Student: The target is a bacterial group 1 truncated hemoglobin: MKAIKLSGPALGALFSSIGGEASLDQILARFYQKMSTDVLLGFFFDGCDVLAIARMQKSFLMRAWGVSQSYAGKSPADAHAKLPPILKGHFDRRLVLLAETLREFKVGENEIALWVSFEEKFRAAVEHS

The starting minibinder is: SMTQEQKNKMAFLAWMMFMAEGMLKYMEENEDDPEAQEEAEGLLEAMFEFMGEIMEELEEQQQ

Predicted structure:
Amino acid sequence: MKAIKLSGPALGALFSSIGGEASLDQILARFYQKMSTDVLLGFFFDGCDVLAIARMQKSFLMRAWGVSQSYAGKSPADAHAKLPPILKGHFDRRLVLLAETLREFKVGENEIALWVSFEEKFRAAVEHS
Amino acid sequence: SMTQEQKNKMAFLAWMMFMAEGMLKYMEENEDDPEAQEEAEGLLEAMFEFMGEIMEELEEQQQ
């Protein structure tokens, strides 16, 4: 299996529709600032430079959406530090803030739906275990 | 104690790991859908590659 299929023409068109990398940069900066001050999500970002995190997300999205070259190297699989758990309600809140941010930037409802649908594929559909 | 740059990368990795786990669960729930499998596999490859790059950067910064 080769390149990511989620980066098809629709997601590349989304990148162009929102105004390309400069717009993505501004959107993600605002999105991460909203999450970092949110009462439910803010603790994930304590002590962080959220603009640096937003730039990491931009780099990932540009690869996942097919607008930059995929890295084909091997992946070390290990996270050694204890990471805070992310619950279903946290993911729900993330998507609310994403949609709010996109509406602030006047992104069309079809493009918002496409971006949210992309994020929904990442949702962990688990009950408390 | 961790530096701010290390905290940034760890916060990003926490969400990426969660999403990767969700994608693996999605594959289990849709085992009869070849298109869903192919899409999830491609995305997981990109996610693990990107996480690997960040993990390498973290290791270098501990020198």

Tutor: All structures and effects discussed here are computed predictions, untested by experiment.

Student: Binder Ala11 grazes target Phe44, Cys48 and Ile53, while binder Glu45 has no steady contact. What would you expect Ala11Leu/Glu45Arg to do to binding?

Tutor: Weaken it, by prediction, so the start remains the working design. Leucine packs against those three plus target Phe45 and Leu83, but binder Phe12 loses target Ile53 and binder Phe50 loses target Met56. The added bulk may displace its neighbours.

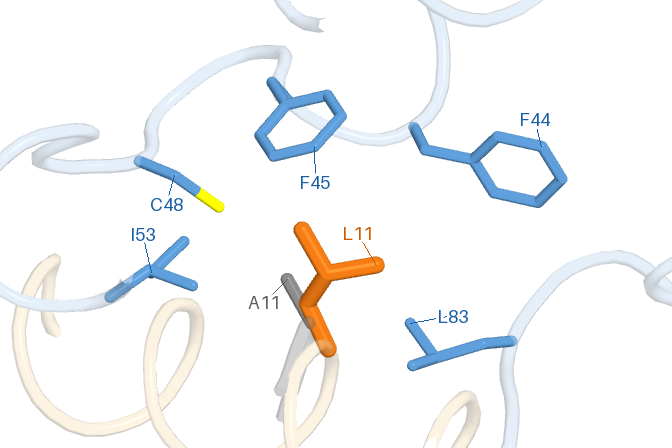
Ala11Leu near target Phe44, Cys48 and Ile53, with the old side chain gray, the new orange and target residues blue. Dashes in these pictures mark polar contacts in a single prediction; the discussion ignores those that don't recur across predictions.

Student: Binder Glu39 touches target Lys5 and Leu6 and salt-bridges Lys121. Which way does predicted affinity move with Glu39Pro?

Tutor: Hardly anywhere, and ties leave the working design unchanged. Proline only brushes target Leu6 and Ser7, suggesting the bridge is dispensable.

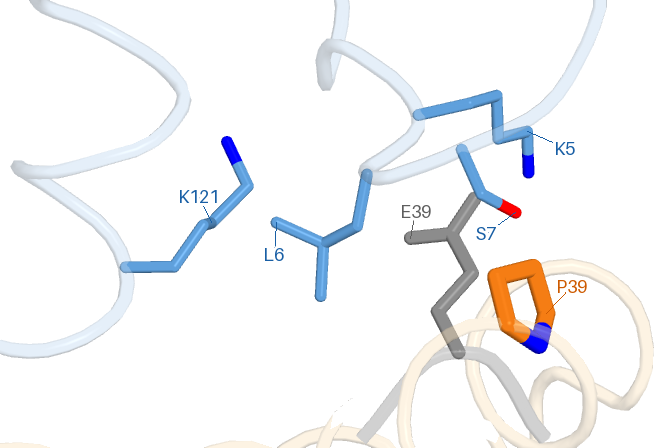
Glu39Pro near target Lys5, Leu6 and Lys121.

Student: Binder Gly22 skims target Phe122 and Ala124; binder Glu38 touches target Met1. True or false: Gly22Pro/Glu38Asp would favor binding.

Tutor: False; predicted binding is far worse, with no reliable placement of the binder. Proline may distort the first helix, since it cannot donate a backbone hydrogen bond.

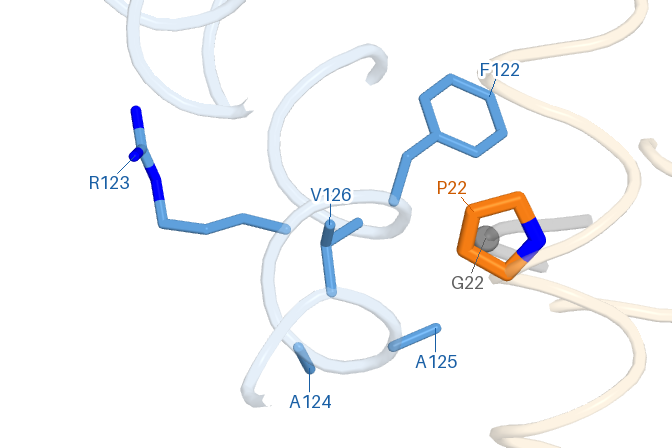
Gly22Pro near target Phe122 and Ala124.

Student: Binder Phe12 rests against target Ile53, Met56 and Gln57. Does Phe12Asn disrupt association?

Tutor: Yes, severely in the prediction, and no convincing complex emerges. A small polar side chain probably cannot cover this largely hydrophobic patch.

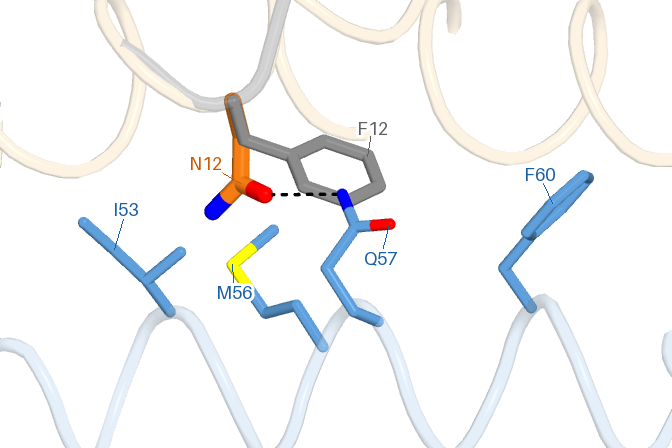
Phe12Asn near target Ile53, Met56 and Gln57.

Student: Binder Gly22 skims target Phe122 and Ala124, and binder Gly42 lacks a steady partner. What should Gly22Pro/Gly42Val do to binding?

Tutor: The expectation is a large loss, again without a dependable bound structure. Proline is the shared suspect, though neither variant isolates it.

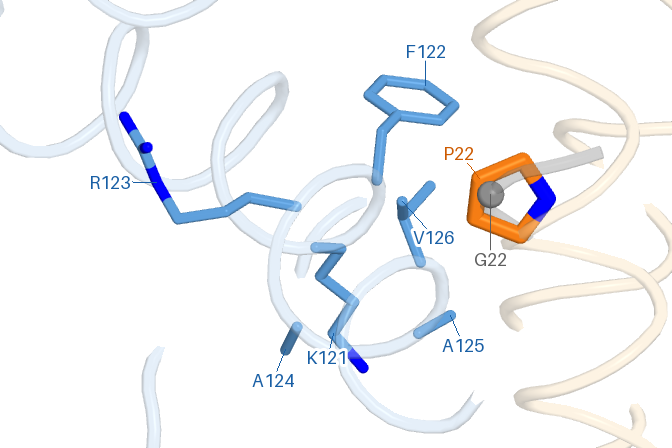
Gly22Pro beside target Lys121, Phe122 and Ala124.

Student: With binder Gly22 still near target Phe122 and binder Glu38 on target Met1, where does Gly22Ala/Glu38Gln move affinity?

Tutor: Predicted affinity stays about level. Alanine packs against Phe122, while glutamine lets go of Met1. A methyl group fits, so proline's trouble probably lies in the backbone.

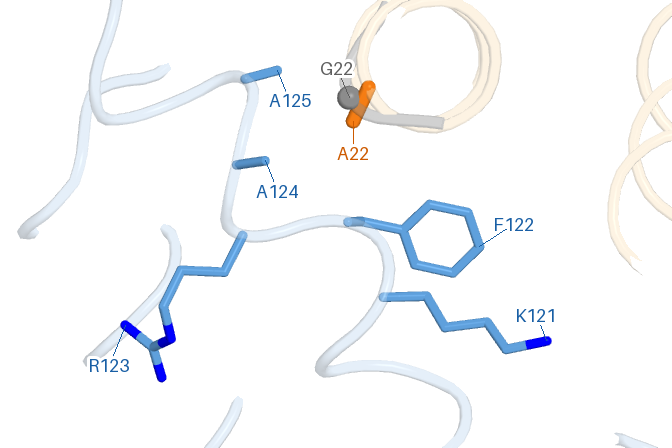
Gly22Ala near target Phe122 and Ala124.

Student: Binder Asn8 touches target Cys48, Asp49 and Ile53, hydrogen-bonding to Asp49's backbone; binder Phe48 grazes target Ser75. True or false: Asn8His/Phe48Asn would favor binding.

Tutor: False; it is predicted to disfavor binding. Histidine keeps those neighbours and adds target Ala52, but loses the hydrogen bond, a plausible cause. Binder Asn48 still grazes Ser75 and could also contribute.

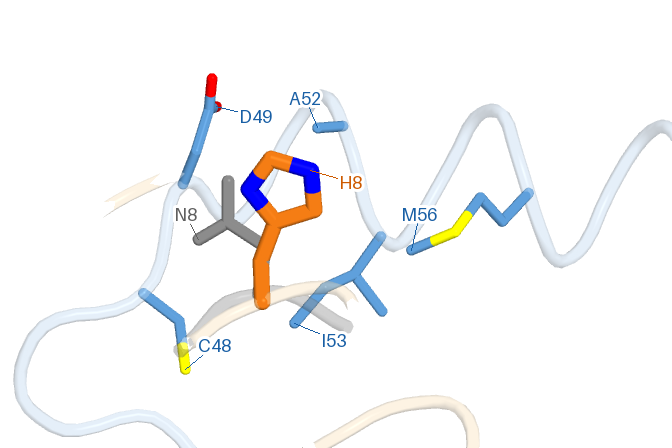
Asn8His near target Cys48, Asp49 and Ile53.

Student: Binder Glu45 has no steady partner, and binder Glu49 lies against target Tyr71 and Ala72. Does Glu45Ile/Glu49Thr disrupt association?

Tutor: No, modelled association is essentially unaffected. Isoleucine finds no partner and threonine makes only glancing contacts, so the lost packing seems unimportant.

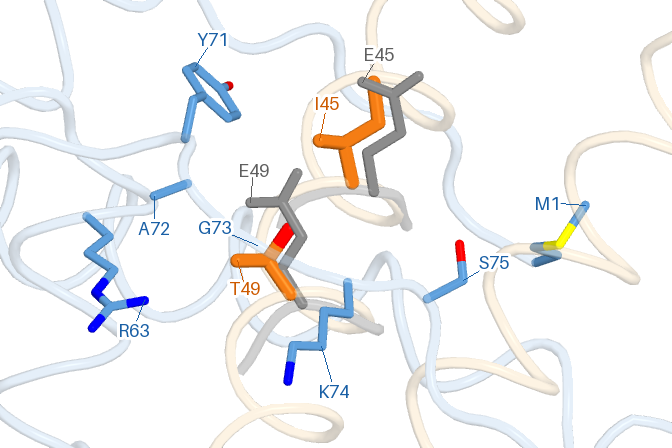
Glu45Ile/Glu49Thr with target Arg63, Tyr71 and Ala72.

Student: Binder Met17 just reaches target Ala79. What would you expect from Met17Gln?

Tutor: Stronger predicted binding, making this the working design. Glutamine also just reaches Ala79, so the contacts don't explain the gain.

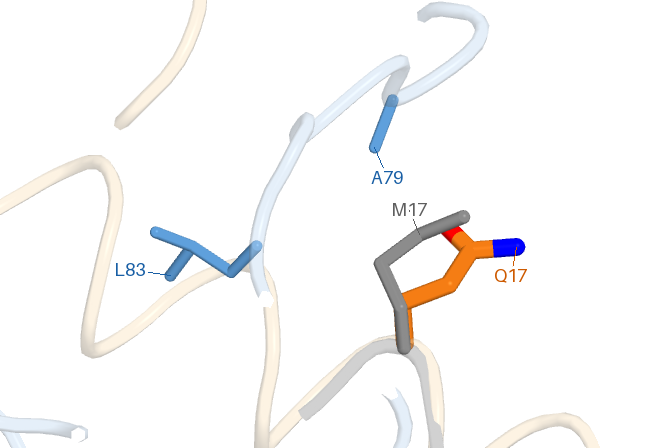
Met17Gln near target Ala79 and Leu83.

Student: Binder Asn8 hydrogen-bonds to target Asp49, and binder Lys9 leans on target Met56. Which way does affinity move with Asn8Val/Lys9Tyr?

Tutor: Downward, by prediction. Tyrosine keeps Met56 and valine touches target Asp49, Ala52 and Ile53, but the hydrogen bond disappears, as does binder Gln4's packing. That bond again appears useful.

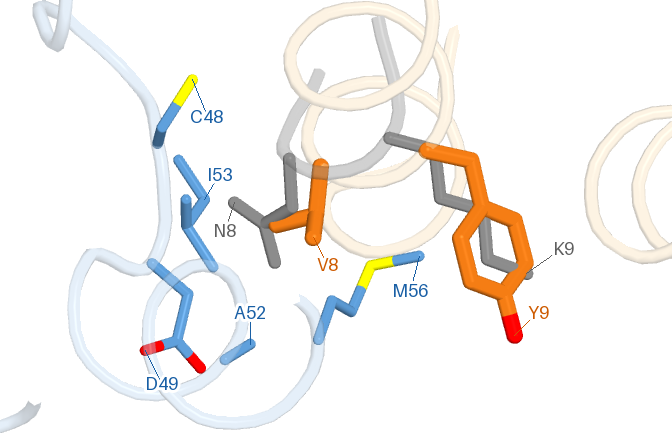
Asn8Val/Lys9Tyr near target Asp49, Ile53 and Met56.

Student: Binder Phe18 nestles among target Ile86, Phe91, Ala125 and Val126; binder Gly52 brushes target Ala77. True or false: Phe18Glu/Gly52Leu would favor binding.

Tutor: False; computed binding is much weaker. Glutamate retains only Ile86, and leucine meets target Pro76. A charge in that hydrophobic patch may be costly, as may leucine's bulk.

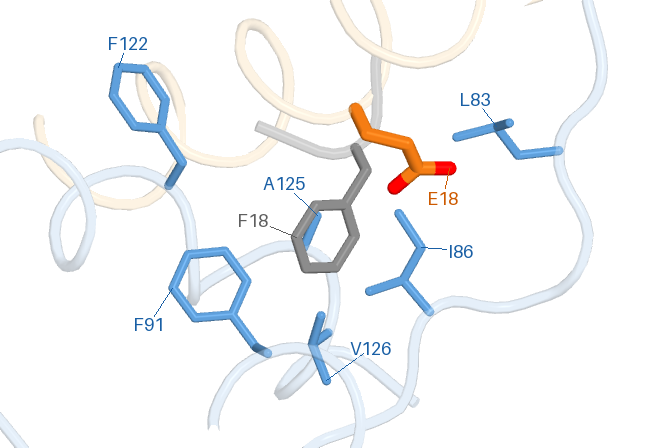
Phe18Glu near target Ile86, Phe91 and Val126.

Student: Binder Gln4 touches target Cys48 and Asp49; binder Glu29 hydrogen-bonds to target His128. Does Gln4Lys/Glu29Gln disrupt association?

Tutor: Yes, predicted association weakens. Lysine keeps only Asp49, the His128 bond goes, and binder Asn8 loses Cys48. Either change could be responsible.

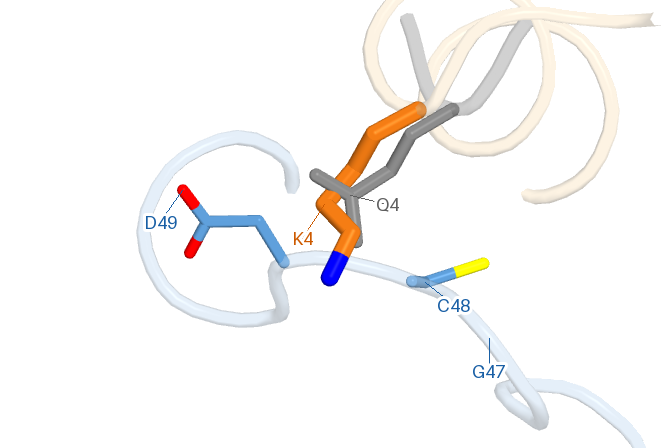
Gln4Lys near target Gly47, Cys48 and Asp49.

Student: Binder Glu39 now rests on target Leu6. What should Glu39Asp do to binding?

Tutor: Next to nothing, the prediction says. Aspartate keeps that contact and hydrogen-bonds to the backbone of target Leu6 and Ser7, perhaps merely replacing bonds to water.

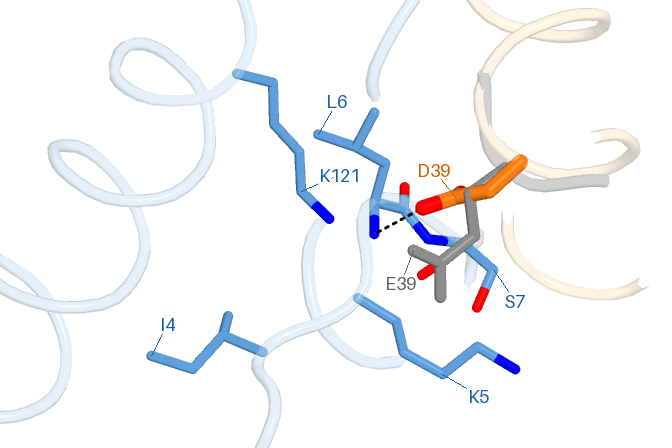
Glu39Asp near target Leu6 and Ser7.

Student: Binder Glu49 skims target Ser70 and Tyr71; binder Phe50 covers target Met56, Ser59, Phe60 and Arg63. Where does Glu49Asp/Phe50Met move predicted affinity?

Tutor: Upward, and both changes join the working design. Aspartate salt-bridges Arg63, methionine keeps the ring's partners, and binder Trp15 gains a hydrogen bond to target Gln57. Charge pairing and more flexible packing may both help, despite lost contacts with target Cys48 and Ile53.

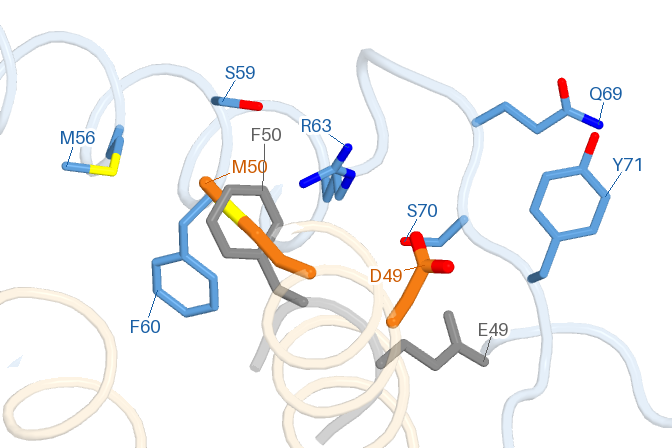
Glu49Asp/Phe50Met near target Met56, Phe60 and Arg63.

Student: Binder Asn8 now touches target Ala52 and Asp49, keeping its hydrogen bond; binder Leu43 meets target Ala64 and Phe118. True or false: Asn8Thr/Leu43Tyr would favor binding.

Tutor: True, as predicted, and both enter the working design. Threonine preserves the bond and reaches target Ile53, while tyrosine adds target Leu11 to leucine's partners. Threonine offers a hydroxyl that valine lacks, and tyrosine may fill more hydrophobic space, but their contributions aren't separated.

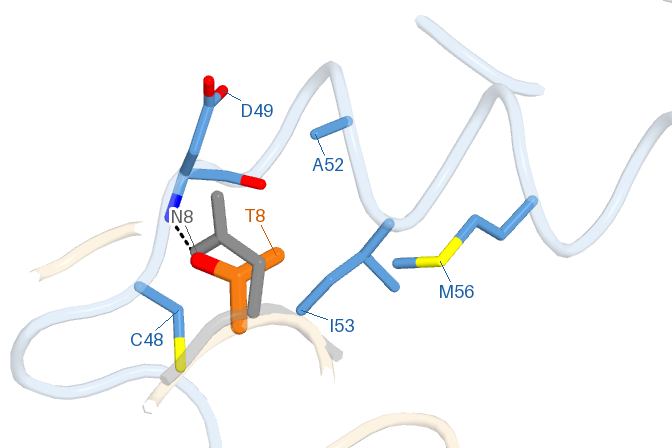
Asn8Thr near target Asp49, Ala52 and Ile53.

Student: Binder Met55 sits against target Pro76 and Ala79. Does Met55Glu disrupt association?

Tutor: No, predicted association holds about steady. Glutamate only skims target Ala77, Asp78 and Ala79, although a new hydrogen bond from binder Gln17 to target Ala81 may compensate.

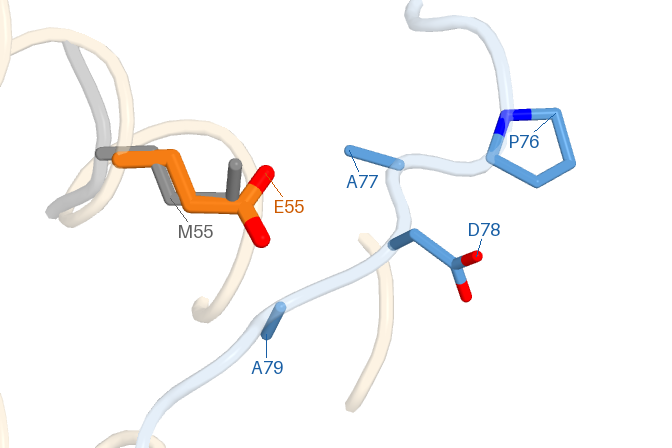
Met55Glu near target Pro76, Asp78 and Ala79.

Student: Binder Phe18 still covers target Ile86, Phe91, Ala125 and Val126; binder Tyr26 hydrogen-bonds to target Lys121. What would you expect from Phe18Ala/Tyr26Glu?

Tutor: Little difference in modelled binding. Both new residues make only faint contacts, while binder Gln17 gains hydrogen bonds to target Asp78 and Ala79. Losing the ring therefore seems insufficient to explain Phe18Glu/Gly52Leu.

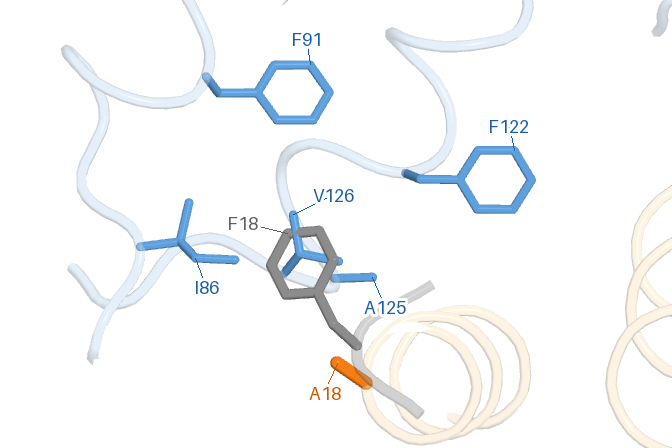
Phe18Ala near target Ile86, Phe91 and Val126.

Student: Binder Leu13 grazes target Ala81, and binder Glu21 grazes target Ala125. Which way does affinity move with Leu13Ile/Glu21Phe?

Tutor: Computed affinity stays roughly put. Each packs more fully against its alanine, while binder Phe48 loses target Ser75. Such small surfaces may offer little to gain.

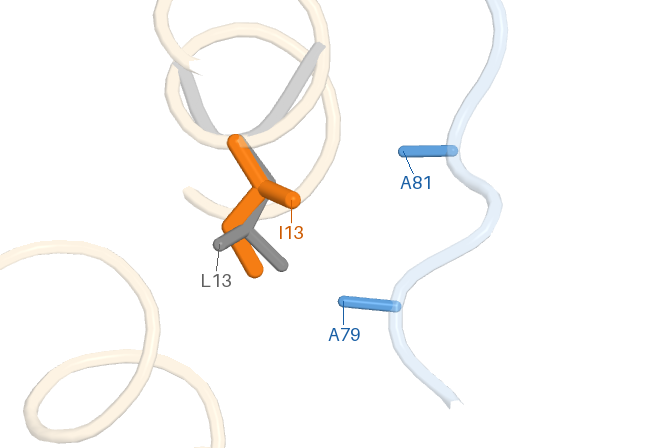
Leu13Ile near target Ala79 and Ala81.

Student: Binder Gln4 touches target Cys48 and Asp49; binder Glu45 touches target Ser70 and hydrogen-bonds to Ala72's backbone. True or false: Gln4Lys/Glu45Asp would favor binding.

Tutor: False; predicted binding is about the same. Lysine keeps both partners, and aspartate retains only packing against Ala72. Lysine seems tolerable here, hinting that Glu29Gln mattered earlier, though the working design differed.

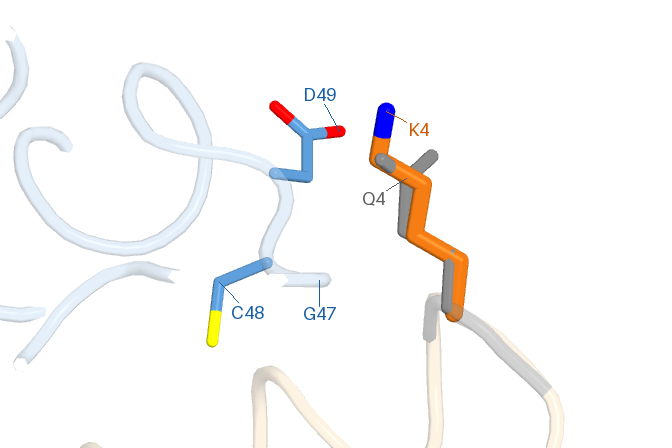
Gln4Lys beside target Cys48 and Asp49.

Student: Which design comes out best overall?

Tutor: The one carrying Asn8Thr/Met17Gln/Leu43Tyr/Glu49Asp/Phe50Met, predicted to bind far better than the start: SMTQEQKTKMAFLAWMQFMAEGMLKYMEENEDDPEAQEEAEGYLEAMFDMMGEIMEELEEQQQ

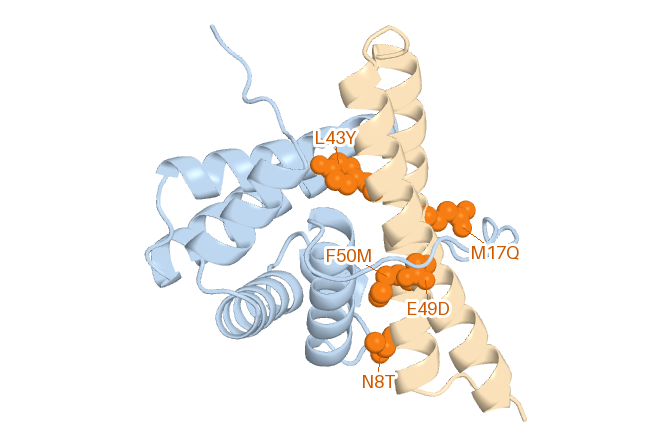
The final complex, with the target pale blue, the binder pale orange and side chains differing from the start as orange spheres.

Student: What does this target want from a binder?

Tutor: The predictions favor two helices that combine hydrophobic packing with well-placed polar groups. Binder Phe12, against target Met56 and Gln57, has the clearest case for a large nonpolar side chain. Binder Met16, Met19, Met47 and Met50 surround target Phe60, and binder Trp15 meets target Ile86 and Arg94, though of these only position 50 is varied.

They also favor a compact hydrogen-bonding residue at binder position 8 for target Asp49's backbone, together with tyrosine at 43 for target Leu11 and Phe118. Aspartate at binder 49, facing target Arg63, is favored alongside methionine at 50. Glutamine at binder 17 helps for unclear reasons, while binder positions 39 and 55 tolerate the replacements tried.

The predictions argue against asparagine at binder position 12. Less directly, since the evidence comes from paired changes, they warn against proline at binder 22, bulk at 11, losing the hydrogen bond at 8, and glutamate at 18 combined with leucine at 52.